# Tuning a nanobody against the KH-like domain of Der

The target was the KH-like domain of Der, a GTPase involved in ribosome assembly, from Symbiobacterium thermophilum.

Target sequence: RRISTRELNDLVREAVALNPPPSDKGRRLKIFYATQPHVSPPGFVFFVNDSELVHFSYQRYLENQLRQTYAFEGTPINLYFRTRE

Starting nanobody (VHH): DVQLVESGGGSVQAGGSLRLSCAASGKTDGPYIRGWFRQAPGKEREGVAAGIFVIGLTYYADSVKGRFTVSLDNAENTVYLQMNSLKPEDTALYYCAAGDGEISAILSPSEYEYWGQGTQVTVSS

In silico complex, binder last:
Amino acid sequence: RRISTRELNDLVREAVALNPPPSDKGRRLKIFYATQPHVSPPGFVFFVNDSELVHFSYQRYLENQLRQTYAFEGTPINLYFRTRE
Amino acid sequence: DVQLVESGGGSVQAGGSLRLSCAASGKTDGPYIRGWFRQAPGKEREGVAAGIFVIGLTYYADSVKGRFTVSLDNAENTVYLQMNSLKPEDTALYYCAAGDGEISAILSPSEYEYWGQGTQVTVSS
């Protein structure tokens, strides 16, 4: 299933507002925007300030938000994080 | 550095329209977001409209949604704010801004590094 760029980024905005990423070593993960380049299986790319700031628990949180909102439960979905400089 | 220059401000009667322009120059390929903010006397600067134009997304404050449209002319590196159905409550000093901020705070002034000097918009009854 393909989620529109508008829908995906609205979900990301709400998810971050509800549960902001934690700071790690004086820096905090910032998510600039997201895209969905793949649908089989659904694959999402999050463009961030530093992909090394993505904690496993926060990746799980974003995955759960996607599954709940767009009914991907039981579906493999892939999340990718790319540093935009 | 990025330099931003606003133009198009002025006085208009309620119900009227104005189009603000924000020309950018310098190292303009860095900032991901471009936005418009406004500040009325005695109030805090507030986000009005912003865009992540690389993915074609725009965001608006609830108070202007449906009346204002933000757009980008890539060839001129100029962002516009089309303001329709203007109300006296829209009277403010309008600023354009550019930054690398996160999407969850795209209408927050703190996410913007570069600012114009501002252009006054006055809407009379």

The target site combined a helical face (T5, R6, N9, V12, R13, V16, A17), a strand (F32, Y33) and loop residues (L29, K30, I31, R84). Numbering runs sequentially along each chain, without an antibody scheme. All structures were modelled, and every verdict on binding came from a computed assessment of the interface rather than a measurement.

## The target's strand and neighboring helix

Round 1 introduced P31N+I52N, in CDR1 and CDR2, and scored above the starting design. Position 31 made no steady contact either way, and N52 only grazed target F32 and Y33, where I52 had packed against Y33. The gain may have come from CDR3, where D100 formed a salt bridge with target R84, and E102 and I103 gained hydrogen bonds to the target's backbone. This became the parent sequence.

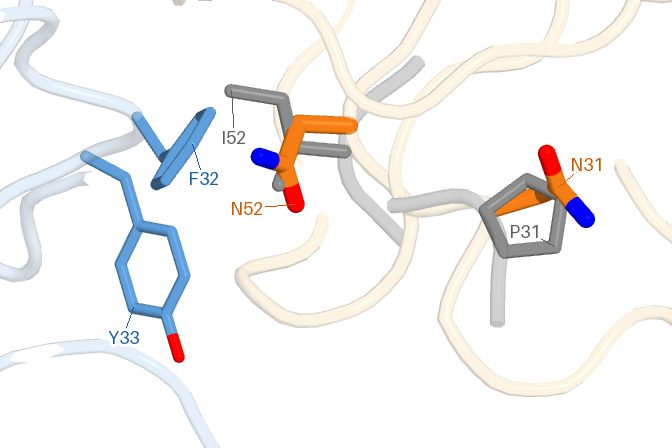
P31N+I52N with target F32 and Y33, showing old side chains in gray, new ones in orange and target residues in blue. Only one of the repeated predictions is pictured each time, with dashes for its possible hydrogen bonds; the text counts only contacts that most of the models share.

Round 2 tried I103N in CDR3, and predicted affinity was far lower. I103 had packed against target V12, R13 and F32 while pairing its backbone with I31 and F32. The mutant could not be docked reliably, suggesting that a polar amide was a poor substitute for that hydrophobic anchor.

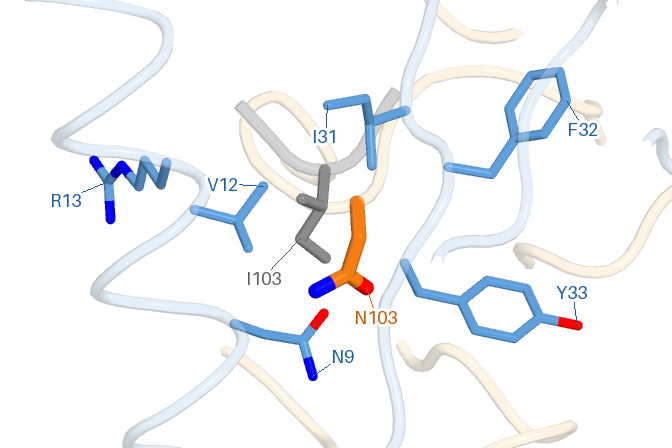
I103N with target N9, V12, R13, I31, F32 and Y33.

In round 3, the CDR2 pair I55L+Y59H gave a much poorer predicted binder. I55 had rested on target T5 and Y33, and Y59 on R13. No trustworthy complex emerged, so the contacts could not explain the drop.

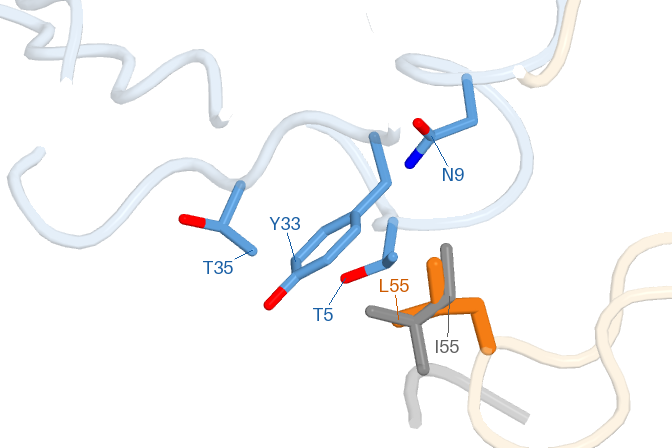
I55L with target T5, N9, Y33 and T35.

Round 4 made D100Q+I103W in CDR3 and scored far below the parent sequence. Neutral Q100 lost the salt bridge to target R84. W103 packed on target N9 but gave up V12, R13 and the backbone pairing with I31. Either the missing charge or the bulky ring could have been responsible.

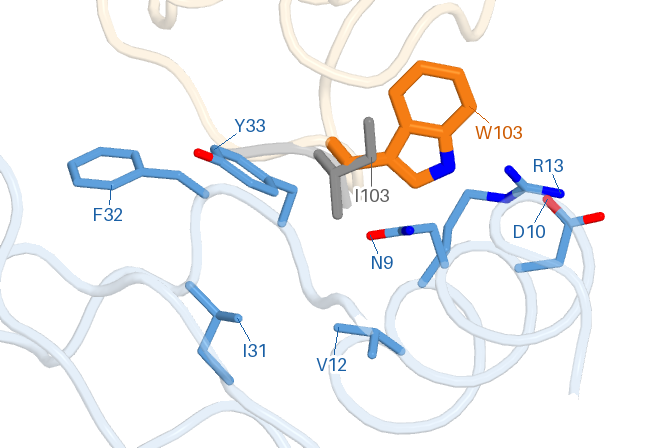
I103W with target N9, V12, R13, I31 and F32.

With V54I+Y59H in round 5, the design was expected to be a much weaker binder. I54 only brushed target Y33, which valine had packed against, while H59 kept the contact with R13. Binder L57 also left target T5. Y59H had now featured in two large drops, but never alone.

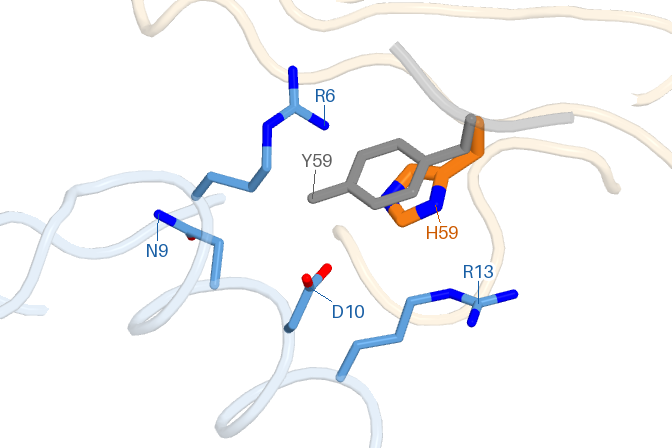
Y59H with target R6, N9, D10 and R13.

## CDR3's backbone and the CDR2 contacts

Round 6 tested G101P in CDR3, and predicted affinity was higher. Proline, like glycine, hardly touched target F32. However, neighboring D100 gained packing on F32 and a backbone hydrogen bond to target K30, and binder I103 regained target N9, although some other contacts lapsed. Proline restricts the backbone and may have held the loop in a useful shape. It joined the parent sequence.

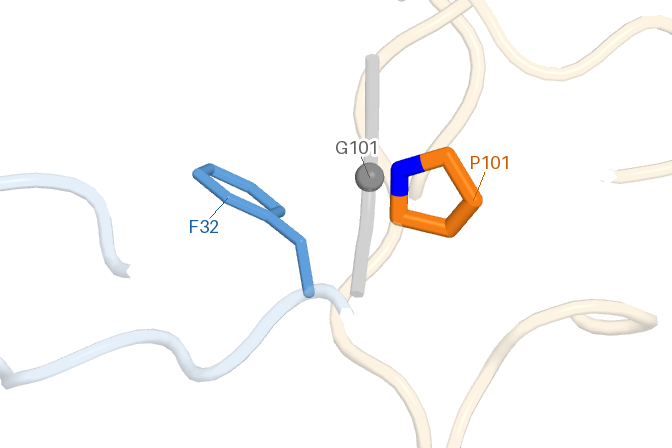
G101P with target F32.

Round 7, I55F+L57S, produced a far poorer predicted binder. F55 kept target Y33 and reached F47, but serine lost all of L57's packing on target T5, R6 and N9. Stripping that cover from the helix was a plausible cause, though the larger ring could also have contributed.

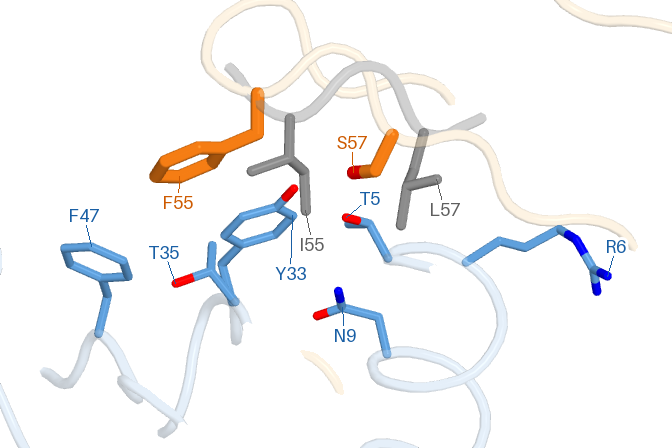
I55F+L57S with target T5, R6, N9, Y33 and F47.

V54L, in round 8, scored level with the parent sequence. Leucine packed on target Y33, which valine by now only skimmed, but binder D100 lost its hydrogen bond to target K30. The extra packing brought no net gain, and V54 stayed.

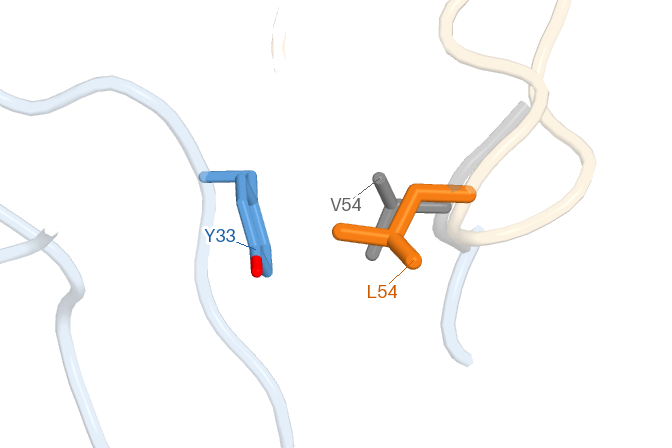
V54L with target Y33.

Round 9 combined L57D+I103L, and predicted affinity fell sharply. D57 retained only glancing contact with target T5, R6 and N9, so a nearby arginine was apparently not enough to make an acid useful. L103 kept its backbone pairing with target I31 but lost packing on V16 and I31. Both hydrophobic contacts had thinned together.

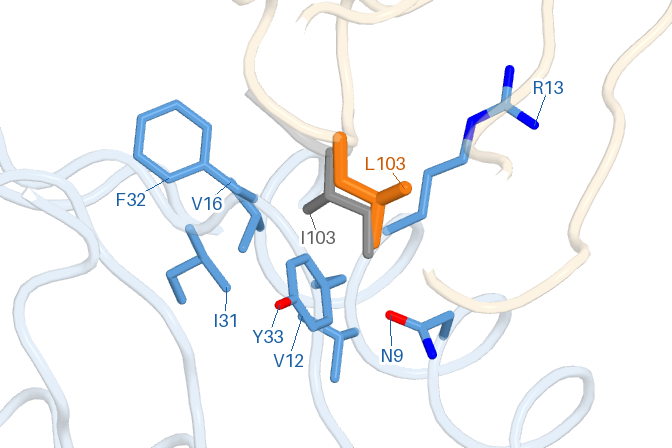
I103L with target N9, V12, R13, V16 and I31.

## The K30 loop and the helical face

Round 10 brought Y59L+E102D, in CDR2 and CDR3, and gave a better predicted binder. L59 packed on target R13, which tyrosine had by then only grazed. The shorter D102 stayed against target K30 and exchanged glutamate's salt bridge to R28 for a hydrogen bond to the I31 backbone. Either closer fit might have helped, and both mutations entered the parent sequence.

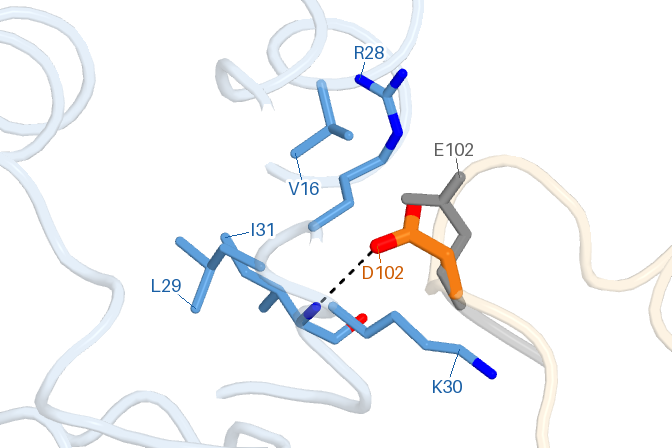
E102D with target R28, K30 and I31.

Round 11 made D102V, which scored far below its parent. Valine packed on target K30 and F32, but its side chain could not hydrogen-bond to I31. Binder D100 also lost its bond to K30. Polar interactions seemed to matter more than extra packing beside this basic loop.

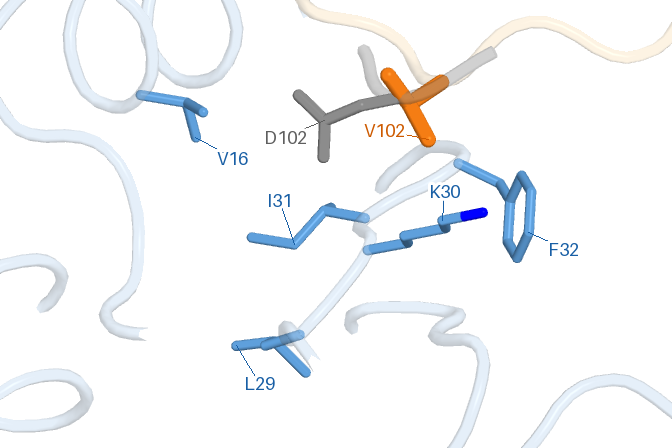
D102V with target K30, I31 and F32.

The CDR3 pair I103L+S104G, in round 12, was expected to bind much more weakly. L103 traded packing on target V16 and I31 for F32 and Y33, and glycine lost serine's packing on V16 and A17. New salt bridges to target R28 did not compensate, hinting that coverage of the helix counted for more.

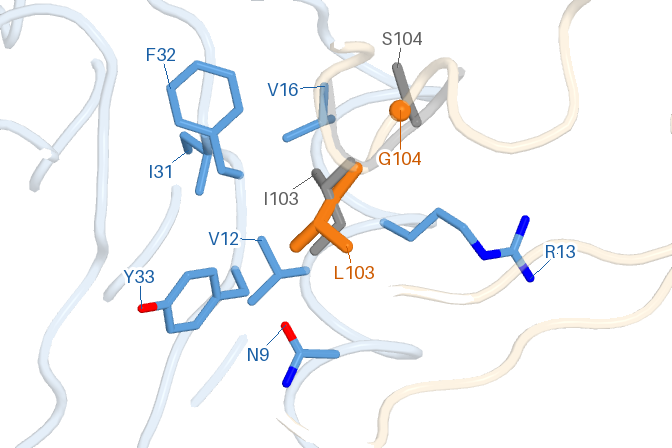
I103L+S104G with target V12, R13, V16, I31, F32 and Y33.

In round 13, L57R lowered predicted affinity. Arginine kept target N9 and formed a salt bridge with D10, but lost T5 and R6 and put its positive charge near R13. As with serine and aspartate, a polar replacement seemed unable to reproduce leucine's packing.

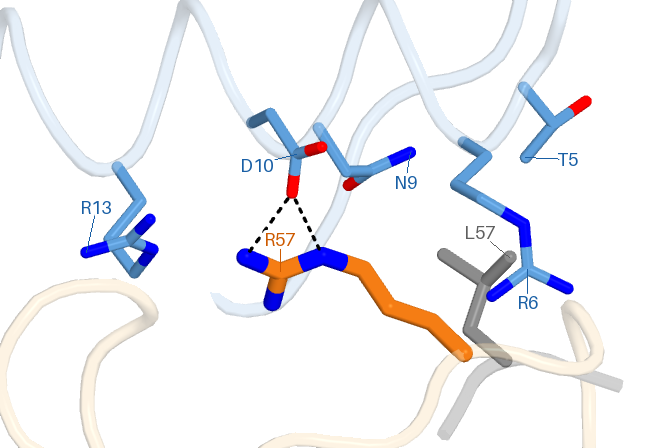
L57R with target T5, R6, N9, D10 and R13.

Round 14 paired L59V+S104N and yielded a much poorer predicted binder. V59 still lay against target R13, while N104 kept V16 but lost A17. Binder L57 also slipped off target T5 and R6. Serine may have been the right size for this spot, though L59V prevented a clean test.

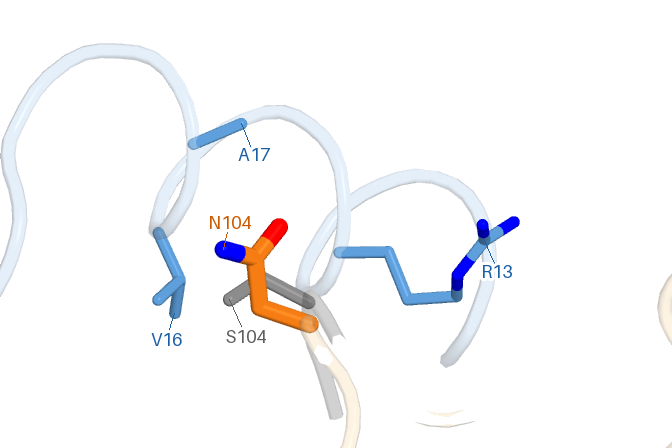
S104N with target R13, V16 and A17.

V54I+I103W, in round 15, scored well below the parent sequence. Position 54 went from a marginal contact with target Y33 to none that persisted. W103 hydrogen-bonded to the backbone of target N9 but lost packing on V12, V16 and I31. As in round 4, the ring appeared to fit worse than isoleucine, though neither mutation was isolated.

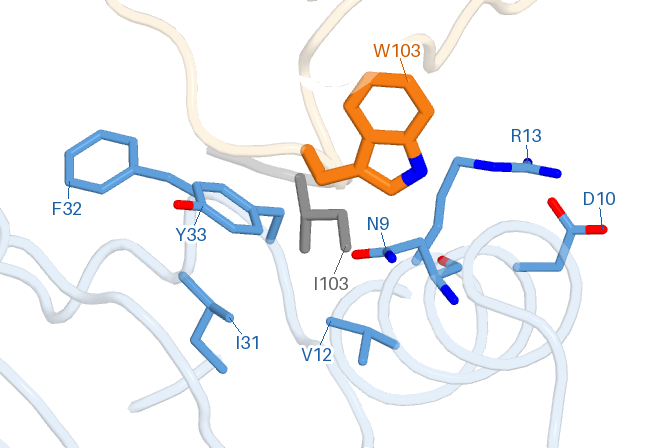
I103W with target N9, V12, R13, V16's neighboring strand residues I31 and F32, and Y33.

## CDR1 near R84 and the flanking contacts

Round 16 tried N31G+D102E, and predicted affinity was lower. Glycine lost the packing on target R84 that N31 had acquired along the way. E102 recovered the salt bridge to target R28 at the expense of the I31 hydrogen bond, and binder D100 and E111 lost their polar links to target K30. This fitted a preference for aspartate, without proving it.

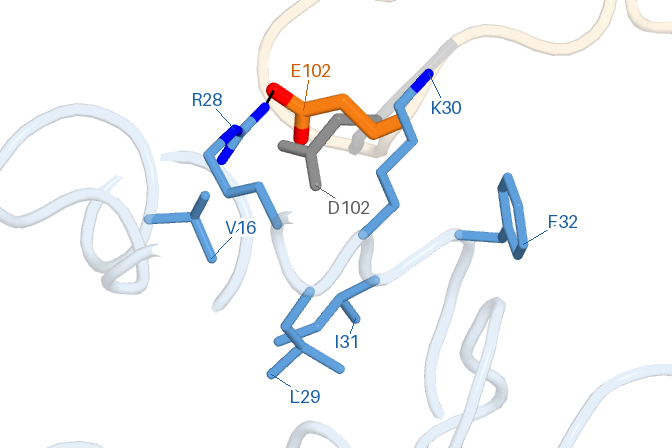
D102E with target R28, K30 and I31.

Round 17 tested N31A+I55L, leaving predicted affinity essentially unchanged. A31 lost target R84, but binder Y32 packed there instead, and L55 sat on target Y33 as isoleucine had. This tolerance cast more suspicion on Y59H in round 3, although the parent had changed since. Neither mutation was kept.

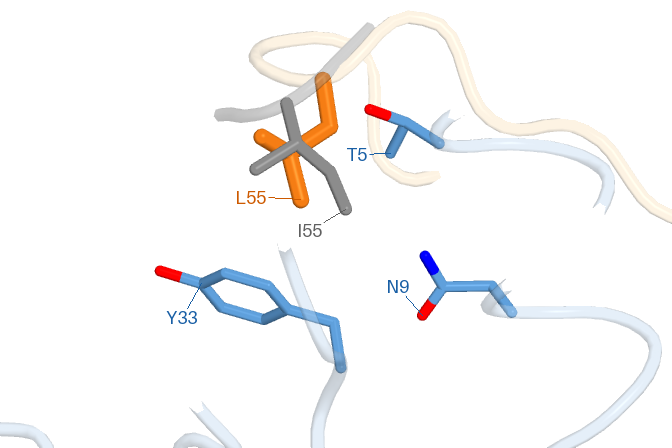
I55L with target T5, N9 and Y33.

## What the target wants from a binder

The best design came from round 10 and carried P31N+I52N+Y59L+G101P+E102D. It was a far better predicted binder than the start, with a confidently modelled interface.

Final sequence: DVQLVESGGGSVQAGGSLRLSCAASGKTDGNYIRGWFRQAPGKEREGVAAGNFVIGLTLYADSVKGRFTVSLDNAENTVYLQMNSLKPEDTALYYCAAGDPDISAILSPSEYEYWGQGTQVTVSS

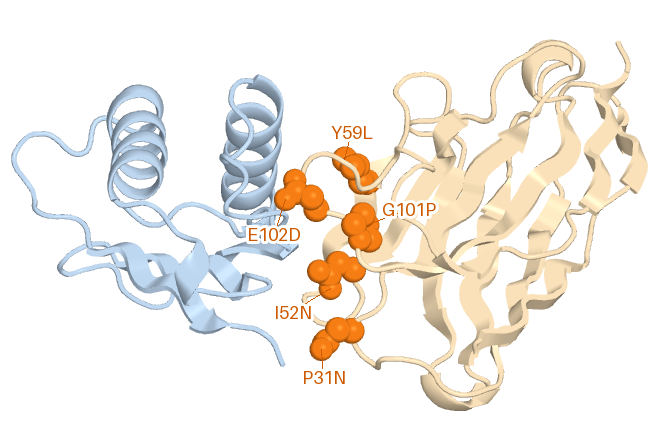
The final complex, with the target in pale blue, the binder in pale orange and side chains that differ from the start as orange spheres.

The predictions favored aliphatic side chains along the target's helix. Binder I103 was central, packing on target N9, V12, R13, V16 and I31 while pairing with the I31 backbone. Binder L57 covered target T5, R6 and N9, L59 lay on R13, and the small S104 fitted against V16 and A17.

Beside the basic loops, they favored acids: binder D100 for target R84, D102 for the I31 backbone and E111 for K30, with P101 probably steadying CDR3. Binder positions 31, 54 and 55 tolerated some modest substitutions.

They argued against polar residues at binder position 57, valine at 102 and every replacement tried for I103, although leucine and tryptophan there were only tested alongside other mutations. New salt bridges did not rescue designs that had lost packing on the helix.